Researcher: The surface in question is a mostly helical face of a CARD domain-containing protein from Silurus, along with a short loop, and the binder covering it is a nanobody.

The target sequence is: MAAEQLSKVRLCLIESVNVAALNDLIDCLRAIDPPVLSNREANQIQQGHQVTEDKTGLLVDMVSKKGNNASTHLFDILKLRHRDIFQGLPLDQAVDRNSYEHMDTNQYNYR

The starting nanobody is: QVQLQESGGGLVQPGGSLRLSCAASGTDVSDTFMGWYRQAPGKERELVASISVSGRIRYAESVEGRFTISRDNVKNTLYLQMNSLKPEDTAMYYCRDQLTRSWGQGTQVTVSS

A model of the two together, with the target as the first chain:
């Protein structure tokens, strides 16, 4: 489950995400439609903390609490735009392949 | 620099079909979150269909079952197949790369007897 995987790699993300990557992740998560982060949530992350590590932790916590679709979007953005960070994450490929089911509660279709 | 060019709009009768194309350059349509939007006169621009990096698709309720979004990674092109068109589908249709917030110029679709 993508949300569980995101929670598991929380510390790794805190250690690897710098200011530029954090701002890019927040911007991307606001930009997709419908957004994963609202303007209010993005502001809460960026204005409520002084250090990037705390902002990254809050980002991960907010996204993982929003569920598997939101967490998948964050991993997709990392894989596409921050490949060095993504490749350093200790993700269990066998768990991902064998244990996850998609939540089909929105109007999503595969191609 | 992302450039998006829509085509395939036109005048069609109710119940008819059109296929919109969006040719992309400066980005790969498979490497971003793409969407089709429309704007009728006097209304706000609204999302019609979207496709994520991983291929997850979402439709507006008003078009579900009638419209199909797809992409061709070889041609670097996003498509919107529009079937069973209704007069309320009349609008300017826009292609968007959501991550760069880039818009195309739009293509007009008019559904009229």
């Amino acid at each position: 489950m993508a949300a569980e995987q995101l929670s598991k790699v929380r510390l790794c993300l805190i250690e690897s995400v710098n200011v530029a990557a954090l701002n890019d992740l927040i911007d991307c998560l606001r930009a997709i439609d419908p957004p994963v982060l609202s303007n209010r949530e993005a502001n809460q992350i960026q204005q409520g903390h002084q250090v990037t590590e705390d902002k990254t932790g809050l980002l991960v916590d907010m996204v993982s609490k929003k569920g598997n679709n939101a967490s998948t979007h964050l991993f997709d953005i990392l894989k596409l735009r921050h490949r060095d960070i993504f490749q350093g994450l200790p993700l269990d490929q066998a768990v991902d392949r064998n244990s996850y089911e998609h939540m089909d509660t929105n109007q999503y279709n595969y191609r | 620099q992302v450039q998006l060019q829509e085509s395939g709009g036109g005048l069609v009768q109710p119940g008819g079909s059109l296929r919109l194309s969006c040719a992309a350059s400066g980005t790969d349509v498979s490497d971003t979150f793409m969407g089709w939007y429309r704007q009728a006169p006097g209304k706000e621009r609204e999302l019609v269909a979207s496709i994520s990096v991983s291929g997850r698709i979402r439709y507006a309720e008003s078009v579900e079952g009638r419209f199909t979004i797809s992409r061709d990674n070889v041609k670097n092109t996003l498509y919107l197949q529009m079937n069973s068109l209704k007069p309320e589908d009349t609008a300017m249709y826009y292609c968007r790369d959501q991550l760069t917030r880039s818009w195309g110029q739009g293509t007009q679709v008019t559904v009229s007897s």

Numbering runs sequentially along each chain, with no antibody scheme. What touches what?

Modeller: All the structures and binding effects here are computed, and only experiments could confirm them. In the nanobody's CDR1, D31 rests against target L80, and F33 against target I32, H73 and I77. From the framework, Y37 hydrogen-bonds to the target's loop residue D33, and L47 leans on it. In CDR2, V53 and S54 meet target D76, R56 hydrogen-bonds to target N69, and R58 lies against target P34. In CDR3, Q98 reaches the target loop, L99 touches target C28, and R101 forms a salt bridge with target D27.

Researcher: The first round changes the nanobody's G to Q at position 55. What happens?

Modeller: Predicted affinity is essentially unchanged. This CDR2 glycine has no stable contact with the target, and glutamine only grazes target Q107. There seems to be room for a side chain but little for it to grip. The starting design stays.

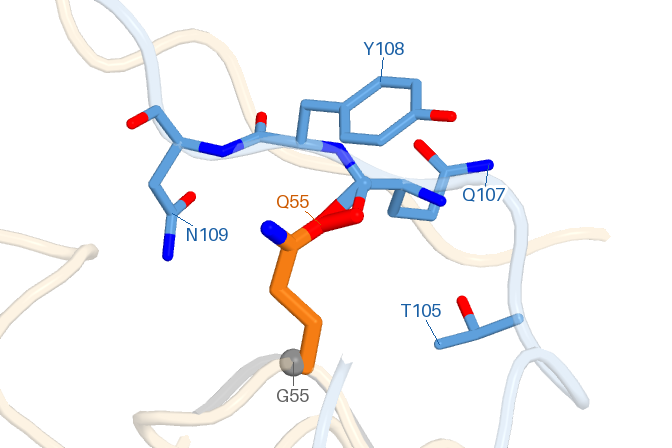
G to Q at position 55 near target T105, Q107, Y108 and N109, with the old binder laid onto the new pose, the old side chain gray, the new one orange and target residues blue. Throughout, dashed lines are the polar contacts of just the one model drawn; the text counts only contacts that most of the models share.

Researcher: What about R to W at position 101?

Modeller: That is predicted to weaken binding greatly. The CDR3 arginine pairs its positive charge with target D27 and rests on target A31. With tryptophan, the nanobody has no reliable placement, so there are no new contacts to read. Losing the charge pair and fitting in a rigid double ring could both be costly. Arginine is kept.

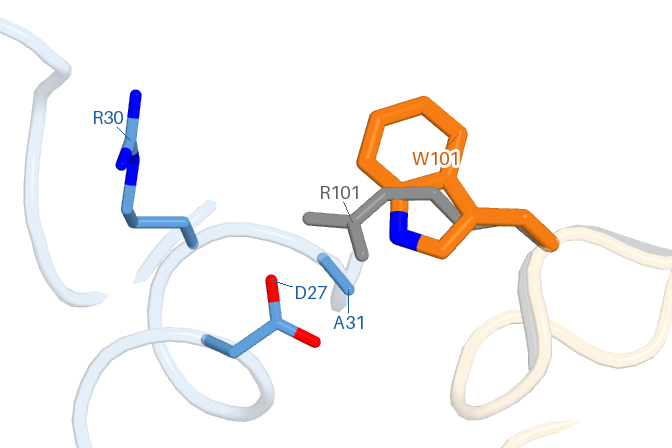
R to W at position 101 beside target D27, R30 and A31, with the variant laid onto the earlier design's pose.

Researcher: And S to Y at position 50?

Modeller: The calculation strongly disfavors it. The small CDR2 serine just brushes target D33, whereas the tyrosine variant settles into no trustworthy pose. A large ring probably crowds the space where the nanobody receives the target's loop. Serine stays.

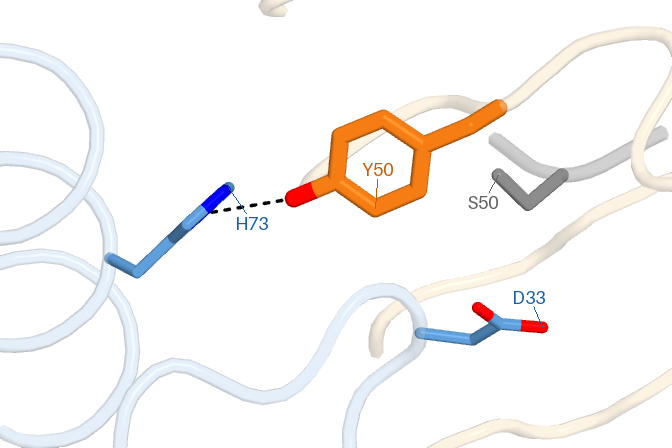
S to Y at position 50, with target D33 and H73.

Researcher: How does I to K at position 57 fare?

Modeller: The calculation has no real preference. This CDR2 isoleucine makes no lasting target contact, and lysine only skims target Y108. Nearby, nanobody S54 comes to rest on target Y100, and nanobody R56 on target N69, but these additions bring no predicted benefit. The change is not carried forward.

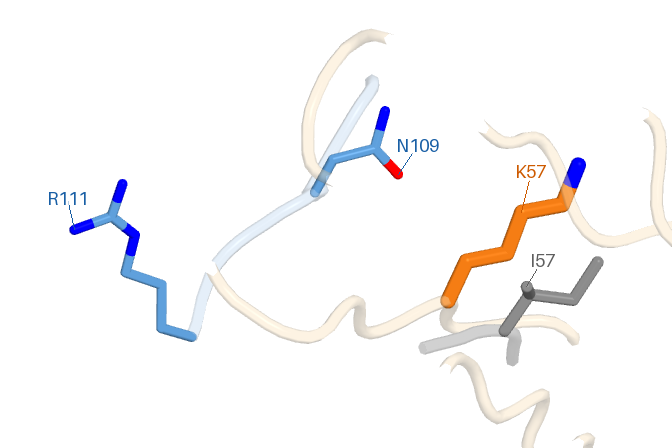
I to K at position 57, with target N109 and R111.

Researcher: What does L to V at position 99 do?

Modeller: Predicted affinity decreases sharply. The CDR3 leucine sits against C28 on a target helix, and with valine the docking becomes uncertain. Both are hydrophobic, but valine is shorter and branches next to the backbone, so it may fail to reach the cysteine or may distort CDR3. Leucine remains.

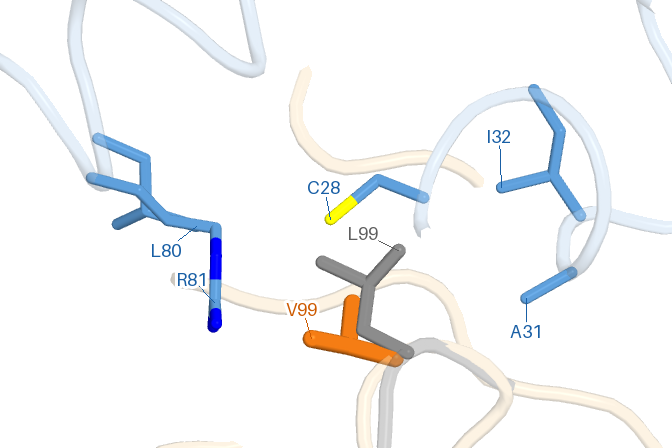
L to V at position 99 near target C28, A31, I32, L80 and R81, with the variant laid onto the earlier design's pose.

Researcher: Suppose the change is G to M at position 55.

Modeller: Predicted binding stays about level. Methionine lies against target D104, where glycine has no steady partner, but a nonpolar chain presumably gains little from an acidic neighbor. Together with the glutamine result, this suggests a tolerant position. The starting design is still the best design so far.

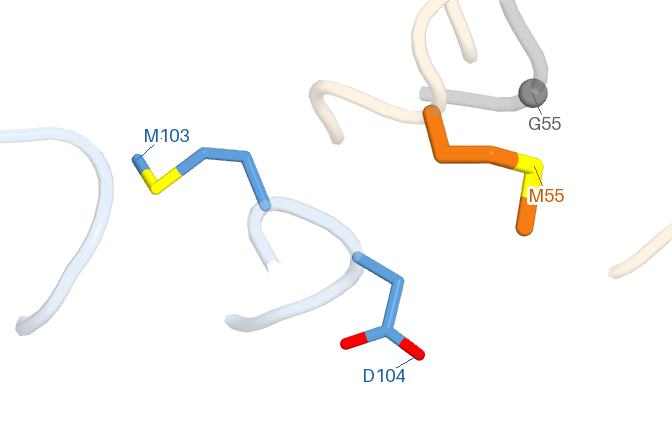
G to M at position 55, with target M103 and D104.

Researcher: What comes of I to Q at position 51?

Modeller: It is predicted to weaken binding. The isoleucine has no regular contact with the target, and the glutamine variant cannot be placed with confidence, so contacts don't explain the loss. In nanobodies, this residue at the base of CDR2 usually points inward, and a polar replacement may unsettle the loop. Isoleucine is retained.

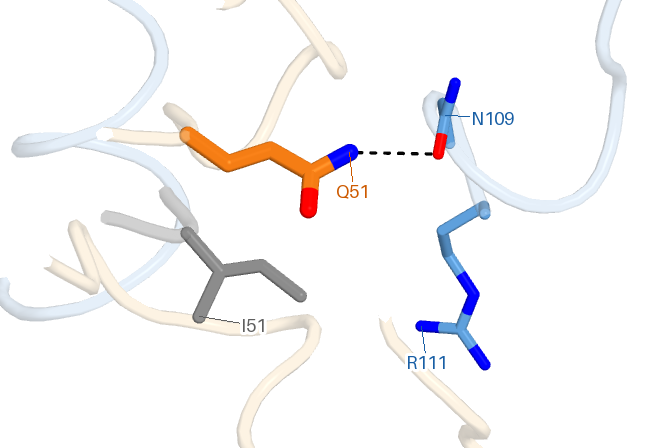
I to Q at position 51, with target N109 and R111.

Researcher: And S to G at position 54?

Modeller: This change is disfavored by the calculation. The CDR2 serine hydrogen-bonds to target D76, a natural pairing of hydroxyl and carboxylate. With glycine, no dependable pose emerges. Removing the hydroxyl and making the loop more flexible may both contribute. Serine stays.

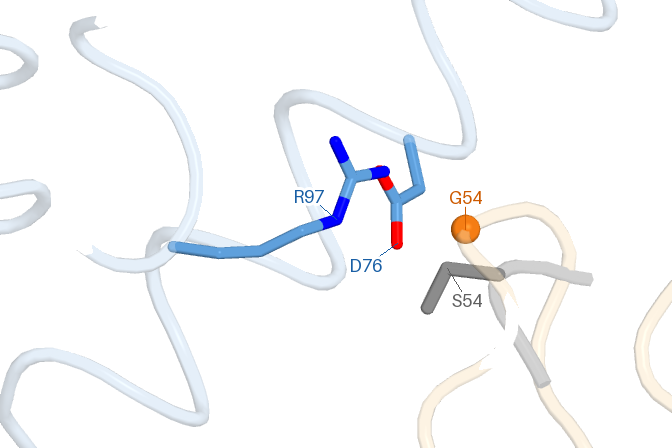
S to G at position 54, with target D76 and R97.

Researcher: How about T to S at position 100 of the nanobody?

Modeller: Predicted affinity increases. Neither threonine nor serine holds a contact with the target, so direct interactions don't account for it. The pose does shift, and dropping a methyl group may let CDR3 seat its neighboring residues differently. The S100 variant becomes the best design so far.

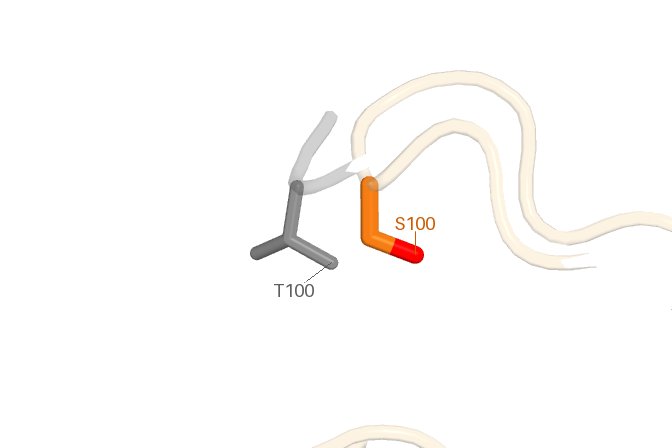
T to S at position 100, with no target residue close enough to be drawn.

Researcher: On that design, what does Q to Y at position 98 do?

Modeller: The calculation disfavors it heavily. The CDR3 glutamine lies against target I32 and D33 and hydrogen-bonds to the backbone of D33. The tyrosine variant has no convincing docked position. Its bulky ring probably cannot reproduce the way a slim amide fits against that backbone. Glutamine is kept.

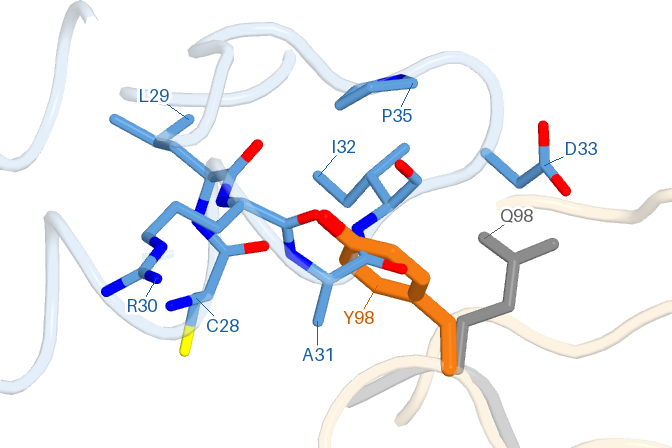
Q to Y at position 98 near target C28, L29, R30, A31, I32, D33 and P35, with the variant laid onto the earlier design's pose.

Researcher: What about D to H at position 31?

Modeller: Predicted affinity hardly moves. The pose shifts, but histidine rests on target L80 just as the CDR1 aspartate does. The negative charge therefore seems dispensable here. With nothing gained, aspartate stays.

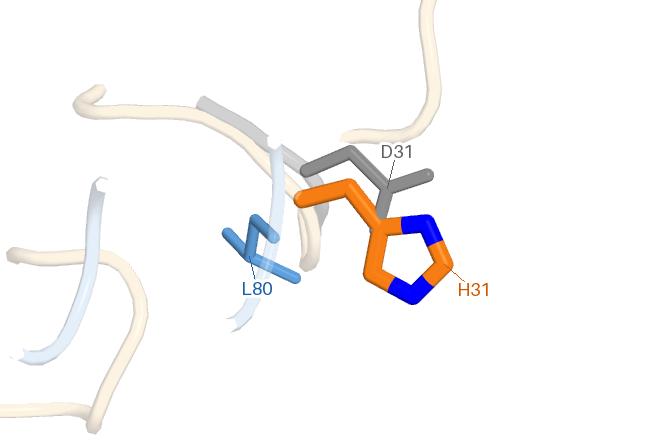
D to H at position 31, with target L80.

Researcher: And D to L at position 31?

Modeller: That one is predicted to weaken binding. Leucine also touches target L80, which looks like a good hydrophobic match, but the pose shifts and nanobody R101 loses its contact with target A31. Since aspartate and histidine fare alike, this spot may suit a polar residue, or leucine may tilt the nanobody unhelpfully. The change is dropped.

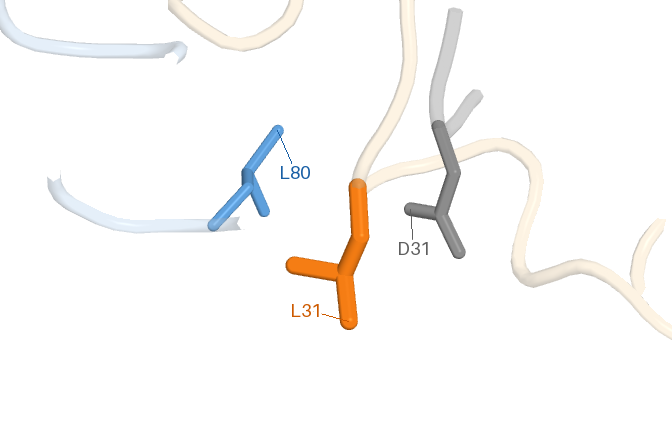
D to L at position 31, with target L80.

Researcher: What happens with V to P at position 53?

Modeller: Predicted affinity increases substantially. In the best design so far, this CDR2 valine leans on target L80, having sat against D76 in the starting pose. Proline contacts both, which lie about a turn apart on the same helix. Its compact ring plausibly fits that surface while stiffening the loop next to nanobody S54. P53 is carried forward along with S100.

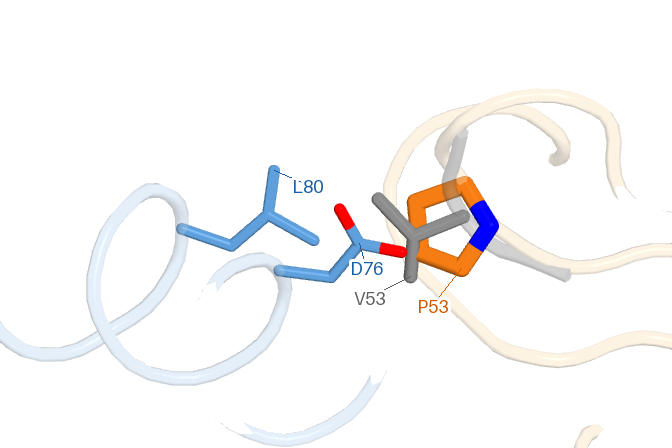
V to P at position 53, with target D76 and L80.

Researcher: How does S to G at position 30 compare?

Modeller: It is neither favored nor disfavored by the calculation. The pose shifts, yet this CDR1 position has no persistent target contact with either residue. The hydroxyl appears to matter little, and serine is left in place.

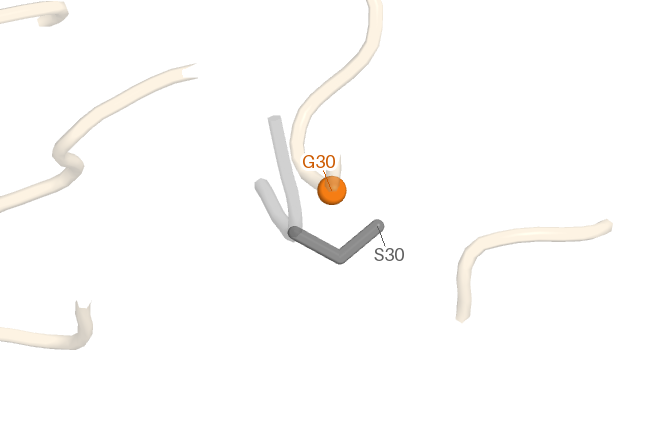
S to G at position 30, with no target residue close enough to be drawn.

Researcher: What about Q to L at position 98?

Modeller: Binding is predicted to weaken a great deal. Glutamine fits against target I32 and D33 and bonds to the D33 backbone, while the leucine variant finds no credible pose. Leucine is close to glutamine in size, so bulk alone is unlikely to explain both this and the tyrosine result. Both lack the amide, which points to the hydrogen bond. Glutamine stays.

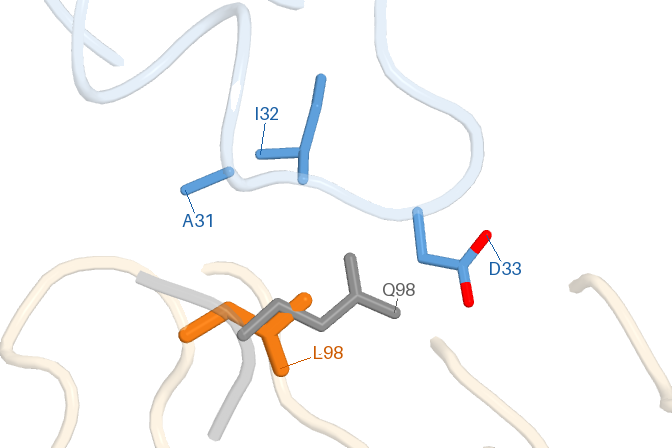
Q to L at position 98, with target A31, I32 and D33.

Researcher: And R to H at position 58?

Modeller: The calculation favors it. Like the CDR2 arginine, histidine lies against target P34, but the pose shifts. Nanobody L47 now also touches P34, S50 hydrogen-bonds to the target's D33 backbone, and R56 rests on target H73. Meanwhile, nanobody R101 gives up a hydrogen bond to the target's D27 backbone and its contact with A31. The shorter ring may let the target loop nestle closer to CDR2 and the framework, outweighing those losses. H58 is kept.

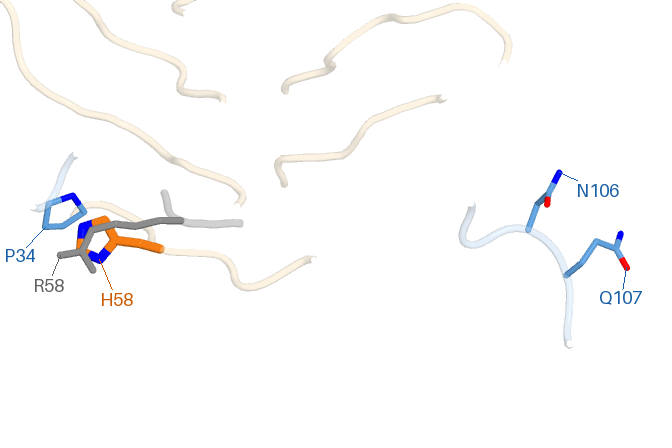
R to H at position 58, with target P34, N106 and Q107.

Researcher: Which design comes out best overall?

Modeller: The one combining T to S at position 100, V to P at position 53 and R to H at position 58. It is predicted to bind much more strongly than the start, and its interface is modelled with confidence.

Its sequence is: QVQLQESGGGLVQPGGSLRLSCAASGTDVSDTFMGWYRQAPGKERELVASISPSGRIHYAESVEGRFTISRDNVKNTLYLQMNSLKPEDTAMYYCRDQLSRSWGQGTQVTVSS

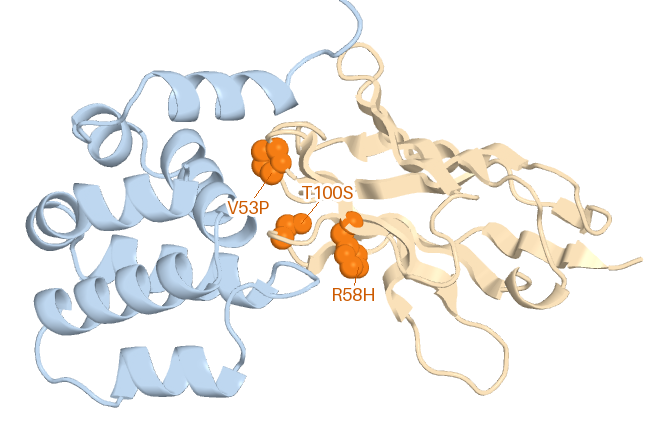
The whole final complex, with the target pale blue, the binder pale orange and the side chains that differ from the start as orange spheres.

Researcher: So what does this target want from a binder?

Modeller: The predictions favor a close, partly polar fit around the target loop of I32, D33 and P34. On the nanobody, that means an amide at position 98 and a small serine at 50 to bond with the D33 backbone, and histidine at 58 against P34. Framework Y37 and L47 also hold this loop, though neither is varied here.

Along the target's helices, the predictions favor nanobody proline at 53 against D76 and L80, serine at 54 to bond with D76, and leucine at 99 to reach C28. Nanobody F33 and R56, also unvaried, cover the area around target H73. Away from direct contact, serine is preferred at nanobody position 100 and isoleucine at 51, while positions 30, 55 and 57 tolerate the changes tried without predicted gain.

The calculation argues against a large ring at nanobody position 50, leucine at 31, glycine at 54, valine at 99, and trading the amide at 98 for tyrosine or leucine. Tryptophan at 101 is also best avoided, even though the arginine there has no steady contact in the final interface.